# Designing a nanobody against a DUF2750 domain

Our target is a DUF2750 domain-containing protein from Flavobacteriaceae.

Target sequence: MKVFYTNYATDKGIDSENAIEIDTQSVVDIFLDLVDSEDSFLGLVDENNNVIQFSNEENQWLLDIPNPPNFKNMQAYLKDTECLNLIVEILNKNKIKTNMKLYEVNIMEETLSEVLERKG

Starting nanobody, numbered sequentially rather than by an antibody scheme: QVQLQESGGGLVQAGGSLRLSCAASGNTSDLYLMGWYRQAPGKEREFVAAINRYGTTYYADSVKGRFTISRDNAKNTVYLQMNSLKPEDTAVYYCASFSEDYWGQGTQVTVSS

The predicted pose of the binder on its target:
Amino acid sequence: MKVFYTNYATDKGIDSENAIEIDTQSVVDIFLDLVDSEDSFLGLVDENNNVIQFSNEENQWLLDIPNPPNFKNMQAYLKDTECLNLIVEILNKNKIKTNMKLYEVNIMEETLSEVLERKG
Amino acid sequence: QVQLQESGGGLVQAGGSLRLSCAASGNTSDLYLMGWYRQAPGKEREFVAAINRYGTTYYADSVKGRFTISRDNAKNTVYLQMNSLKPEDTAVYYCASFSEDYWGQGTQVTVSS
Repeated sequence: MKVFYTNYATDKGIDSENAIEIDTQSVVDIFLDLVDSEDSFLGLVDENNNVIQFSNEENQWLLDIPNPPNFKNMQAYLKDTECLNLIVEILNKNKIKTNMKLYEVNIMEETLSEVLERKG
Repeated sequence: QVQLQESGGGLVQAGGSLRLSCAASGNTSDLYLMGWYRQAPGKEREFVAAINRYGTTYYADSVKGRFTISRDNAKNTVYLQMNSLKPEDTAVYYCASFSEDYWGQGTQVTVSS
């Protein structure tokens, strides 16, 4: 499974178009560096080009599973530890899958926070 | 507030290339999906391409393989590389922040035969 990321605190990263395979511990080390780096992100790409992305949004992480060319993404807000556990699980199983509750978001028209307010 | 400013439009011969830029300013930390609409005279605005915060790209079928959208988050700028241009690509191109409903004033692209 390939990884891409941007660490805005260090200006280091791997562009998504140049995603590379690295060992699980190296991915964990990258993620831990992103925890203190607001707006930074990490993504995983499987062999079928399915993507799962994690963005540091100040007090929480946005989990985002895009579905191009479809604009209906599956999203959730996560804590740091939930992101790390999911990343390790995905890498160990070599499969982008989770039992977490995800929400469908039309990214052309709305945000996850708006979806959650509507459902509340 | 967010302001979007397009640049890079112009006149080009068919088969040629142009690169559009869209610089975002203001409170840009919340922008997730950015990209481009276009509108030809007498036609409805149509989606061209989009890129999310992390680099996932989306393309209209009419431009797929010819146009490439990219993003420089450090500069809060989105680019549209347009190759193999056709007269049918002639339009005003608008940068947009889709879910937040911000868009620019547009830049003219004219492709001559």

Every structure and binding outcome we discuss is a computer prediction, not a measurement.

## 1. Position 32

If the binder takes on tyrosine 32 to phenylalanine, in CDR1, its engagement with the target will likely be impaired. Tyr32 hydrogen-bonds to the target's Asp64 and Asn73. Phenylalanine still lies against Asp64 and Ile107 and adds Leu62, but has no hydroxyl for those bonds. The binder's Arg53 also loses its salt bridge to target Asp39. Either loss may contribute, and the starting design remains the current lead.

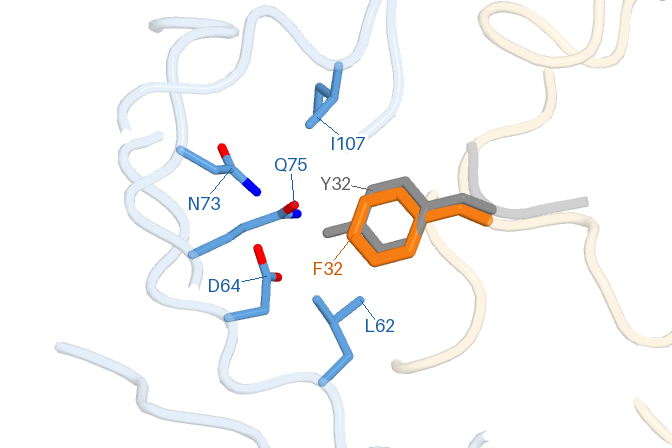
Tyrosine 32 (gray) to phenylalanine (orange), with target residues including Leu62, Asp64 and Asn73 in blue. The close-ups each come from a single predicted structure, whose polar contacts are dashed; some don't hold up in repeat predictions, and the text doesn't count them.

## 2. Position 58

Predicted affinity after tyrosine 58 to histidine stands far below that of the current lead. This CDR2 tyrosine rests against the target's Pro68, Pro69, Phe71 and Ile107. With histidine, no reliable complex emerges. Aromatic rings stack well on prolines, and a smaller, more polar ring may cover this patch poorly.

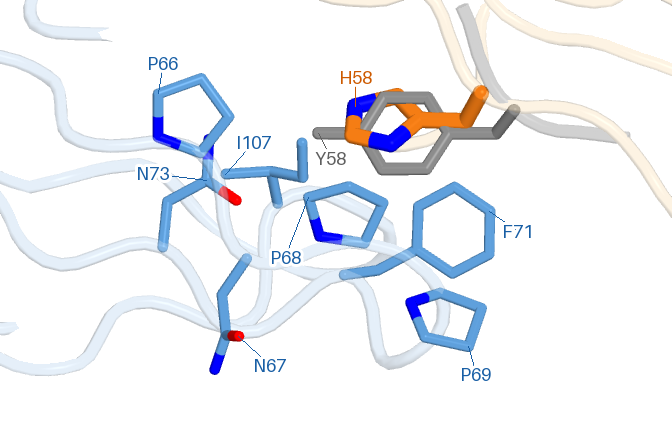
Tyrosine 58 to histidine, beside target Pro68, Pro69 and Phe71.

## 3. Position 52

In terms of predicted binding, asparagine 52 to aspartate is an improvement over the current lead. In CDR2, Asn52 only grazes the target's Gln53 and Asp64, and aspartate puts a negative charge near that same Asp64. The binder's Tyr54 gains target Phe4, but its Arg53 loses the Asp39 salt bridge and its Tyr58 loses Ile107. These contacts don't explain the gain. We carry Asp52 forward.

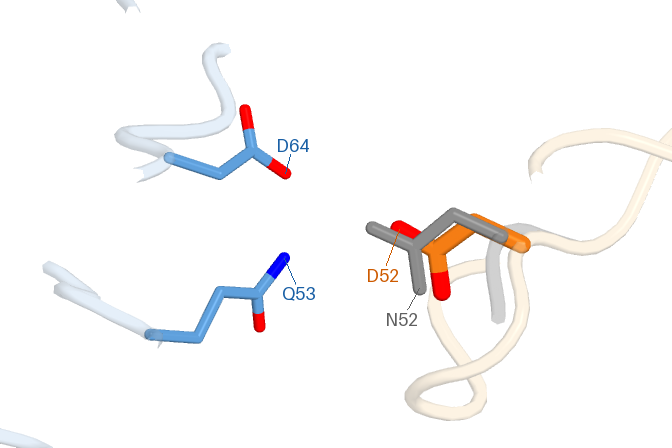
Asparagine 52 to aspartate, beside target Gln53 and Asp64.

## 4. Position 58

Carrying tyrosine 58 to phenylalanine, the binder is predicted to bind far worse than the current lead. We remove only a hydroxyl from the ring lying on target Pro68, Pro69 and Phe71, yet the binding mode becomes uncertain. So aromatic character alone seems insufficient, although no hydrogen bond appears that would explain why.

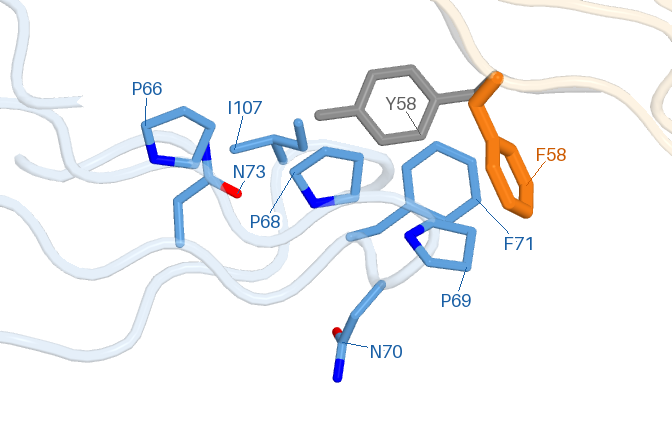
Tyrosine 58 to phenylalanine, overlaid on the earlier pose beside target Pro68, Pro69 and Phe71.

## 5. Positions 54 and 58

Against the target, the variant combining tyrosine 54 to aspartate and tyrosine 58 to arginine performs far worse than the current lead in the prediction. In CDR2, Tyr54 contacts the target's Phe4, Phe41, Gln53 and Ser55, with hydrogen bonds to Ser55 and, through backbone, Ser16. Tyr58 covers the proline patch. Replacing both rings with charges leaves no dependable pose, probably through lost packing, though we can't divide the blame.

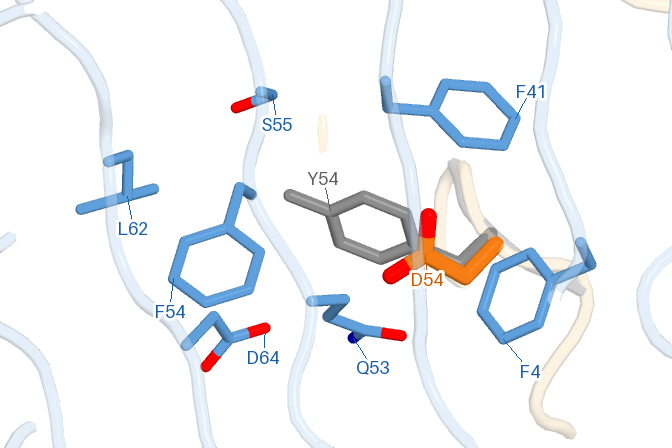
Tyrosine 54 to aspartate, overlaid on the earlier pose beside target Phe4, Phe41 and Ser55.

## 6. Position 32

If the binder, now with Asp52, takes on tyrosine 32 to phenylalanine, its engagement will likely be enhanced. As before, hydrogen bonds to target Asp64 and Asn73 give way to packing on Leu62. This time the binder's Tyr54 also gains contact with Asp64, and Arg53 has no Asp39 bridge to lose. The same mutation has the opposite outcome, so its value apparently depends on position 52. We keep Phe32.

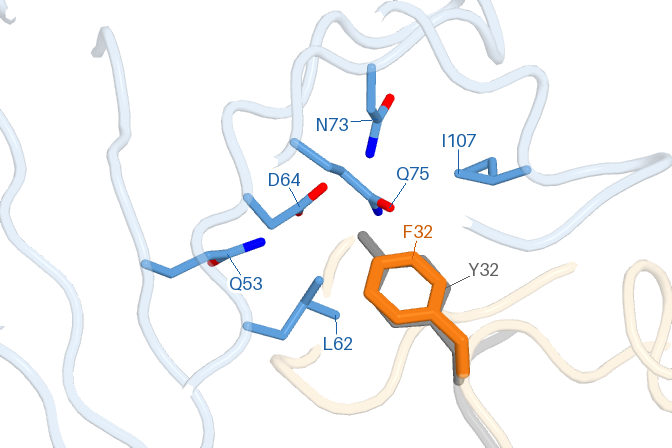
Tyrosine 32 to phenylalanine, beside target Leu62, Asp64 and Ile107.

## 7. Position 58

Computed affinity after tyrosine 58 to glycine falls far below that of the current lead. Glycine offers no side chain to the target's Pro68, Pro69 and Phe71, and it makes the backbone more flexible. No convincing complex forms, which fits a need for tyrosine in particular.

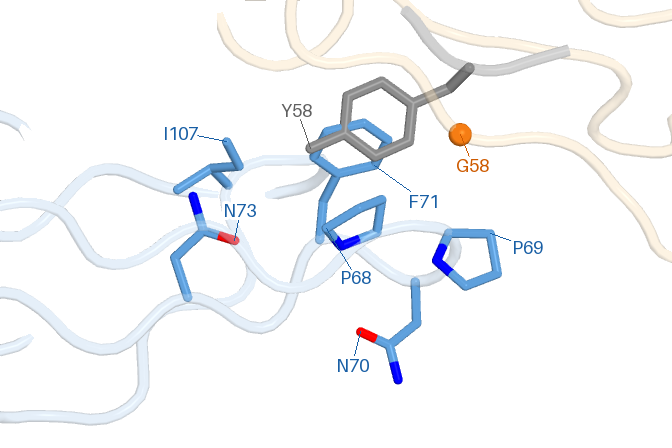
Tyrosine 58 to glycine, beside target Pro68, Pro69 and Phe71.

## 8. Positions 32 and 57

For predicted binding, phenylalanine 32 to tyrosine with threonine 57 to alanine is a step backward from the current lead. Tyr32 recovers its hydrogen bonds to target Asp64 and Asn73 but gives up Leu62, and the binder's Arg53 loses a bond to Ser55. Position 57, in CDR2, makes no lasting contact either way. This agrees with variant 6, though the alanine may contribute.

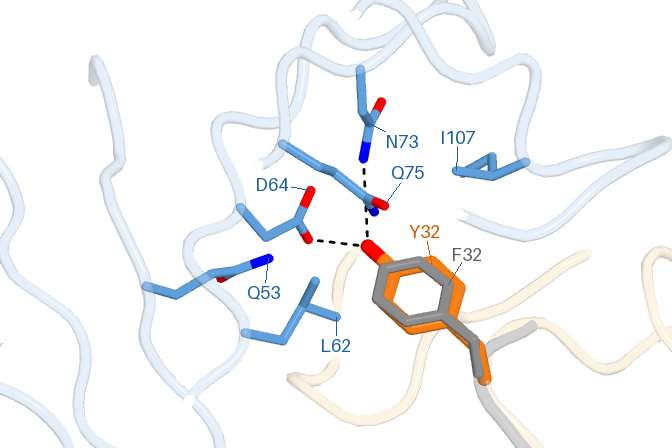
Phenylalanine 32 to tyrosine, beside target Leu62, Asp64 and Asn73.

## 9. Position 53

With arginine 53 to asparagine, the binder is expected to bind worse than the current lead. This CDR2 arginine forms a salt bridge with the target's Glu57 and a hydrogen bond with Ser55. Short, neutral asparagine holds no steady contact, and the nanobody docks differently. Arginine's reach and charge probably help fix the orientation.

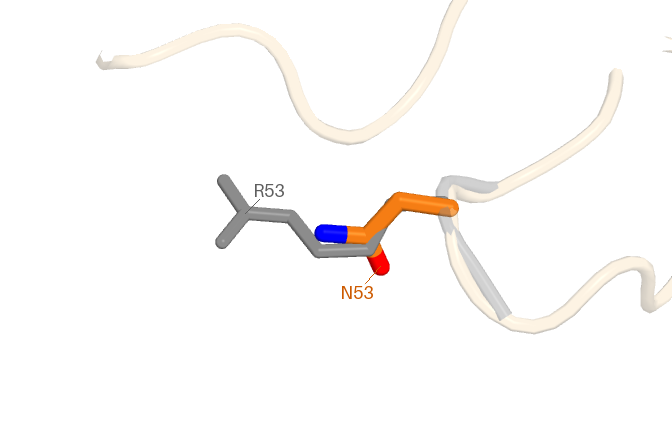
Arginine 53 to asparagine, with the old binder overlaid on the new pose and no target residue near enough to draw.

## 10. Positions 29 and 99

The variant with serine 29 to glycine and serine 99 to tryptophan is predicted to perform far worse than the current lead. Ser29, in CDR1, just brushes the target's Glu38 and Asp39, while Ser99, in CDR3, sits against Glu110. After both mutations, the nanobody can't be placed reliably. Tryptophan may be too bulky, or glycine may loosen CDR1.

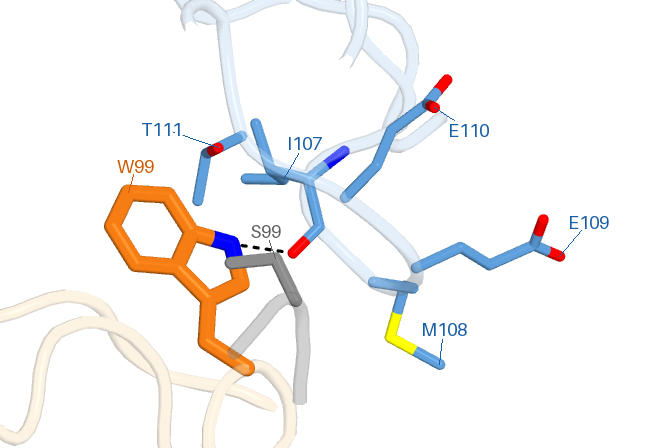
Serine 99 to tryptophan, beside target Glu109 and Glu110.

## 11. Positions 30 and 99

If the binder takes on aspartate 30 to serine and serine 99 to proline, its engagement will likely be strengthened. Asp30, in CDR1, lies near the target's Glu57, and serine removes that like charge. Pro99 touches Glu109 as well as Glu110 and may stiffen CDR3. Meanwhile the binder's Arg53 trades its Ser55 hydrogen bond for one to the Asp39 backbone, and framework Phe47 loses target Met108. Either mutation could be responsible, and both go forward.

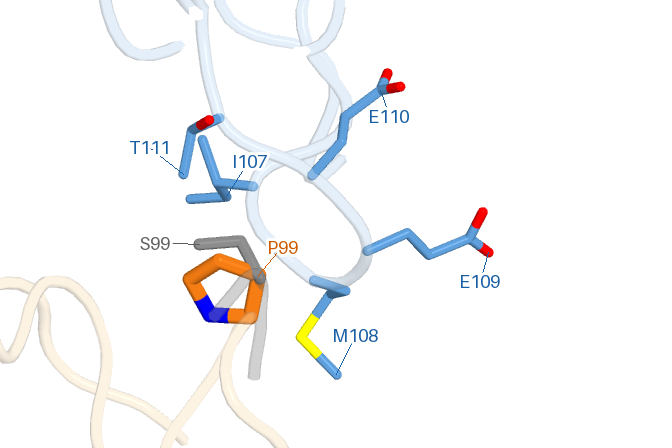
Serine 99 to proline, beside target Glu109 and Glu110.

## 12. Positions 33 and 54

Modelled affinity after leucine 33 to methionine and tyrosine 54 to asparagine stands far below that of the current lead. Methionine, in CDR1, keeps leucine's contacts with the target's Phe71, Ile107 and Met108. Asn54 still bonds to Ser55 but loses Phe4, Asp64 and the Ser16 bond, and the binder's Arg53 lets go of the Asp39 backbone. The missing ring is the likelier cause, though we haven't isolated it.

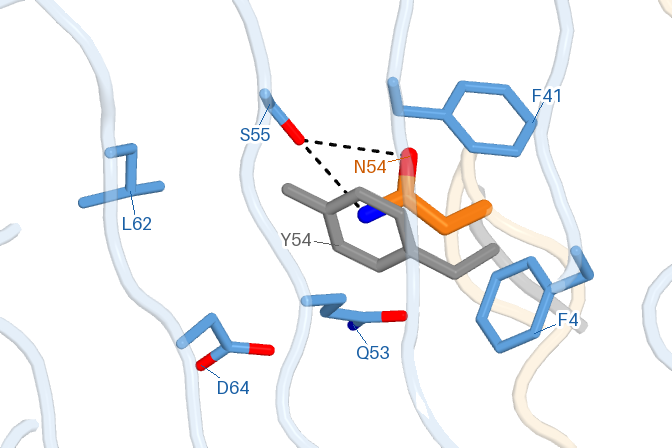
Tyrosine 54 to asparagine, beside target Phe4, Phe41 and Ser55.

## 13. Positions 57 and 99

In terms of predicted binding, threonine 57 to serine with proline 99 to leucine is a setback relative to the current lead. Either residue at 57 only skims target Pro68. Leu99 adds Ile107 and Met108 to proline's contacts, and the binder's Ser29 gains a bond to Asp39, but framework Tyr37 loses Met108. Notice that extra contacts need not help. Perhaps proline's rigidity matters more.

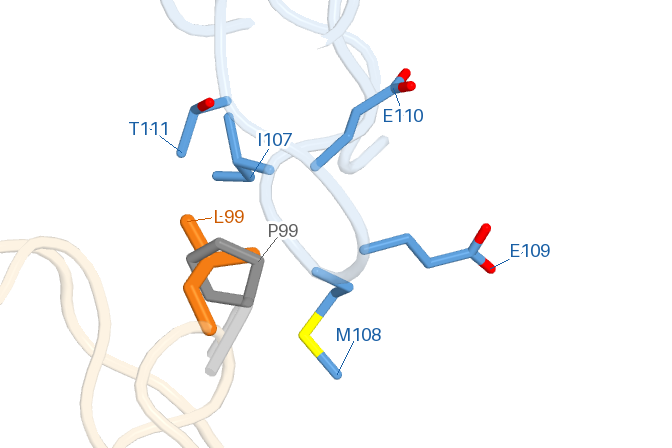
Proline 99 to leucine, beside target Ile107, Met108, Glu109 and Glu110.

## 14. Positions 28 and 56

Carrying threonine 28 to isoleucine and threonine 56 to leucine, the binder is predicted to bind better than the current lead. Position 28, in CDR1, makes no persistent contact before or after. In CDR2, leucine extends threonine's contact with target Pro68 to Pro66, a nonpolar surface that plausibly suits it. The binder's Ser29 also picks up target Tyr8 and a bond to Asp39, while Arg53 regains Ser55. We keep both mutations and credit them jointly.

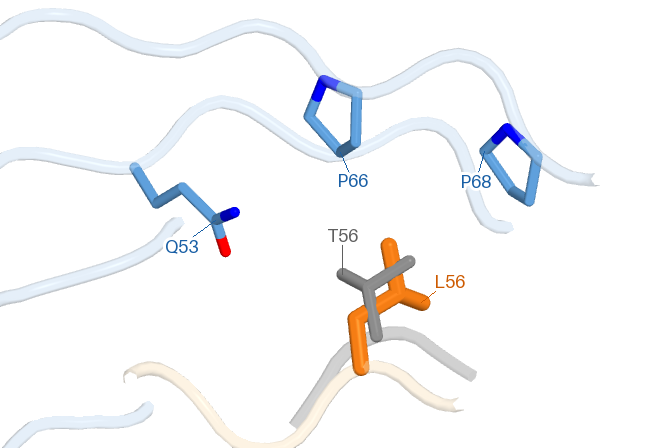
Threonine 56 to leucine, beside target Pro66 and Pro68.

## 15. Positions 30 and 56

The variant with serine 30 to leucine and leucine 56 to isoleucine performs on par with the current lead in the prediction. Leu30 loses serine's faint contact with target Asp39. Ile56 keeps Pro66 and exchanges Pro68 for Val51, suggesting that either aliphatic shape fits. The binder's Ser29 loses Tyr8 and Asp39, and Phe32 loses Leu62, at no evident net cost. The current lead stays.

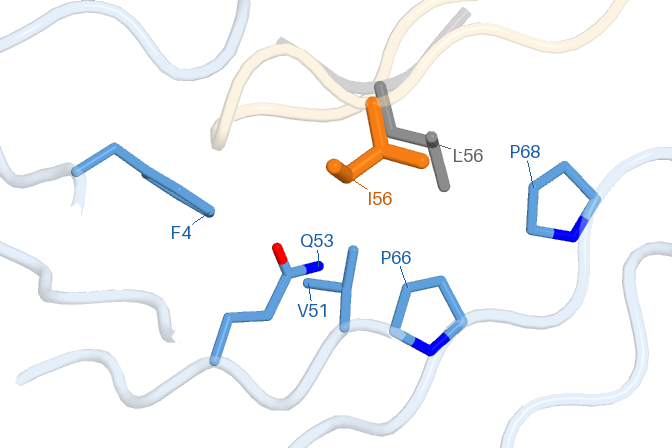
Leucine 56 to isoleucine, beside target Val51, Pro66 and Pro68.

## 16. Positions 54 and 56

If the binder takes on tyrosine 54 to glutamate and leucine 56 to tryptophan, its engagement will likely be severely impaired. Glu54 hydrogen-bonds to target Gln53 and Ser55, but loses Phe4 and Ser16 and brings negative charge near Asp64. Trp56 gives up Pro68 while reaching Phe4, Val51 and Gln53. The binder's Arg53 loses both its backbone bond and its salt bridge to Asp39. The new contacts apparently can't offset these losses.

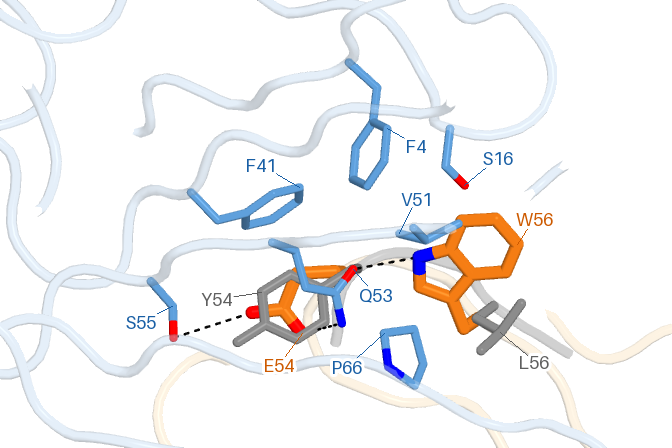
Tyrosine 54 to glutamate and leucine 56 to tryptophan, beside target Phe4, Gln53 and Pro66.

## 17. Positions 52 and 53

Expected affinity after aspartate 52 to asparagine and arginine 53 to valine lies far below that of the current lead. By now Asp52 hydrogen-bonds to target Gln53, a contact asparagine doesn't hold. Arg53 bridges Asp39 and Glu57 and bonds to Ser55, whereas valine merely brushes Phe41. Given variants 3 and 9, both mutations probably hurt.

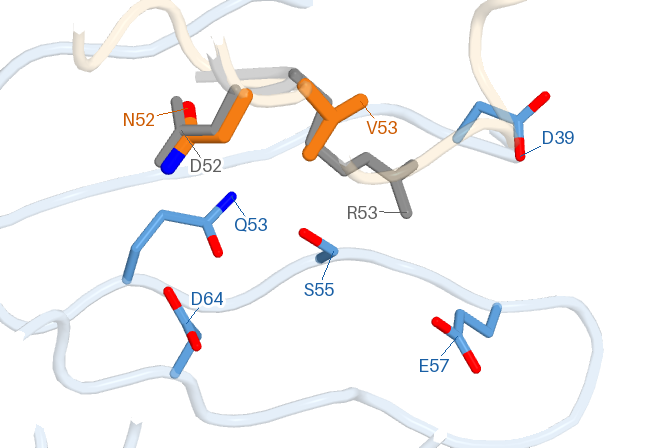
Aspartate 52 to asparagine and arginine 53 to valine, beside target Asp39, Gln53 and Glu57.

## 18. Positions 30 and 54

For modelled binding, serine 30 to isoleucine with tyrosine 54 to histidine is a step backward from the current lead. Ile30 settles against target Tyr8 and Asp39, which the binder's Ser29 releases, and Phe32 loses Asp64. His54 keeps Phe41 and bonds to Gln53, but loses Phe4, Ser16 and Ser55. A smaller ring may only partly replace tyrosine, though isoleucine could share the blame.

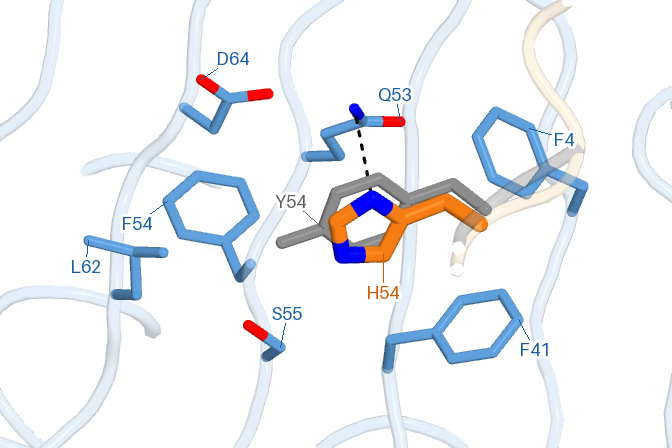
Tyrosine 54 to histidine, beside target Phe4, Phe41, Gln53 and Ser55.

## 19. Positions 32 and 52

Carrying phenylalanine 32 to asparagine and aspartate 52 to tyrosine, the binder is predicted to bind far worse than the current lead. Asn32 no longer holds the target's Leu62, Asp64 or Ile107. Tyr52 touches Ile107 but gives up the Gln53 bond. The pose shifts, and the binder's Ser29 loses Tyr8 and Asp39 while Arg53 loses Ser55. A ring at 52 seemingly can't stand in for one at 32.

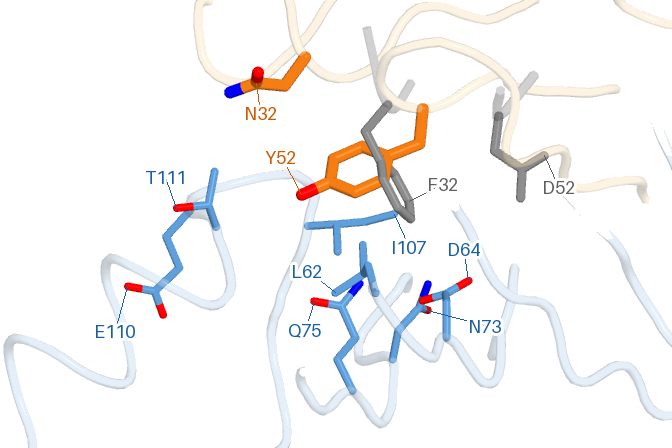
Phenylalanine 32 to asparagine and aspartate 52 to tyrosine, beside target Leu62, Asp64 and Ile107.

## What this target wants

Our best design is variant 14, carrying Ile28, Ser30, Phe32, Asp52, Leu56 and Pro99. Its interface is confidently modelled, and it is predicted to bind far better than the starting nanobody.

Final sequence: QVQLQESGGGLVQAGGSLRLSCAASGNISSLFLMGWYRQAPGKEREFVAAIDRYGLTYYADSVKGRFTISRDNAKNTVYLQMNSLKPEDTAVYYCASFPEDYWGQGTQVTVSS

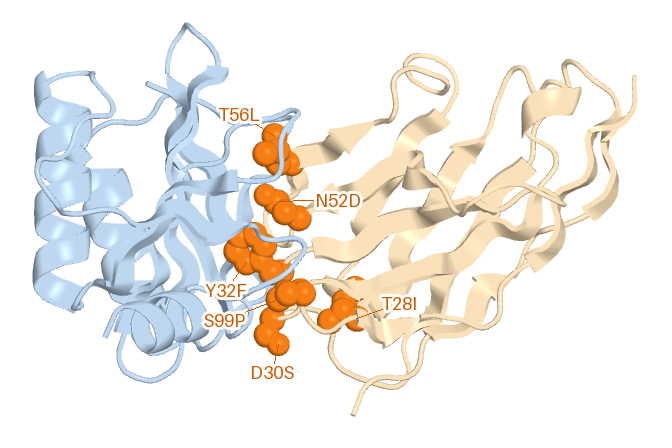
The final complex, with the target pale blue, the binder pale orange and side chains that differ from the start as orange spheres.

The predictions favor an interface built on CDR2: Tyr58 on the target's Pro68, Pro69 and Phe71, Tyr54 against Phe4, Phe41 and Ser55, and a long, positive Arg53 reaching Asp39 and Glu57. They favor aspartate at 52 and, alongside it, phenylalanine at 32. With less certainty, since these came in pairs, they favor a neutral residue at 30, leucine or isoleucine at 56, and proline at 99. The binder's Leu33, Tyr37, Phe47 and Phe98 complete the nonpolar contact around target Phe71, Ile107 and Met108.

They argue against replacing either CDR2 tyrosine, even with another ring, and against shortening and neutralizing Arg53. More tentatively, they discourage losing the ring at 32, adding negative charge at 54, or placing bulky side chains at 52, 56 or 99.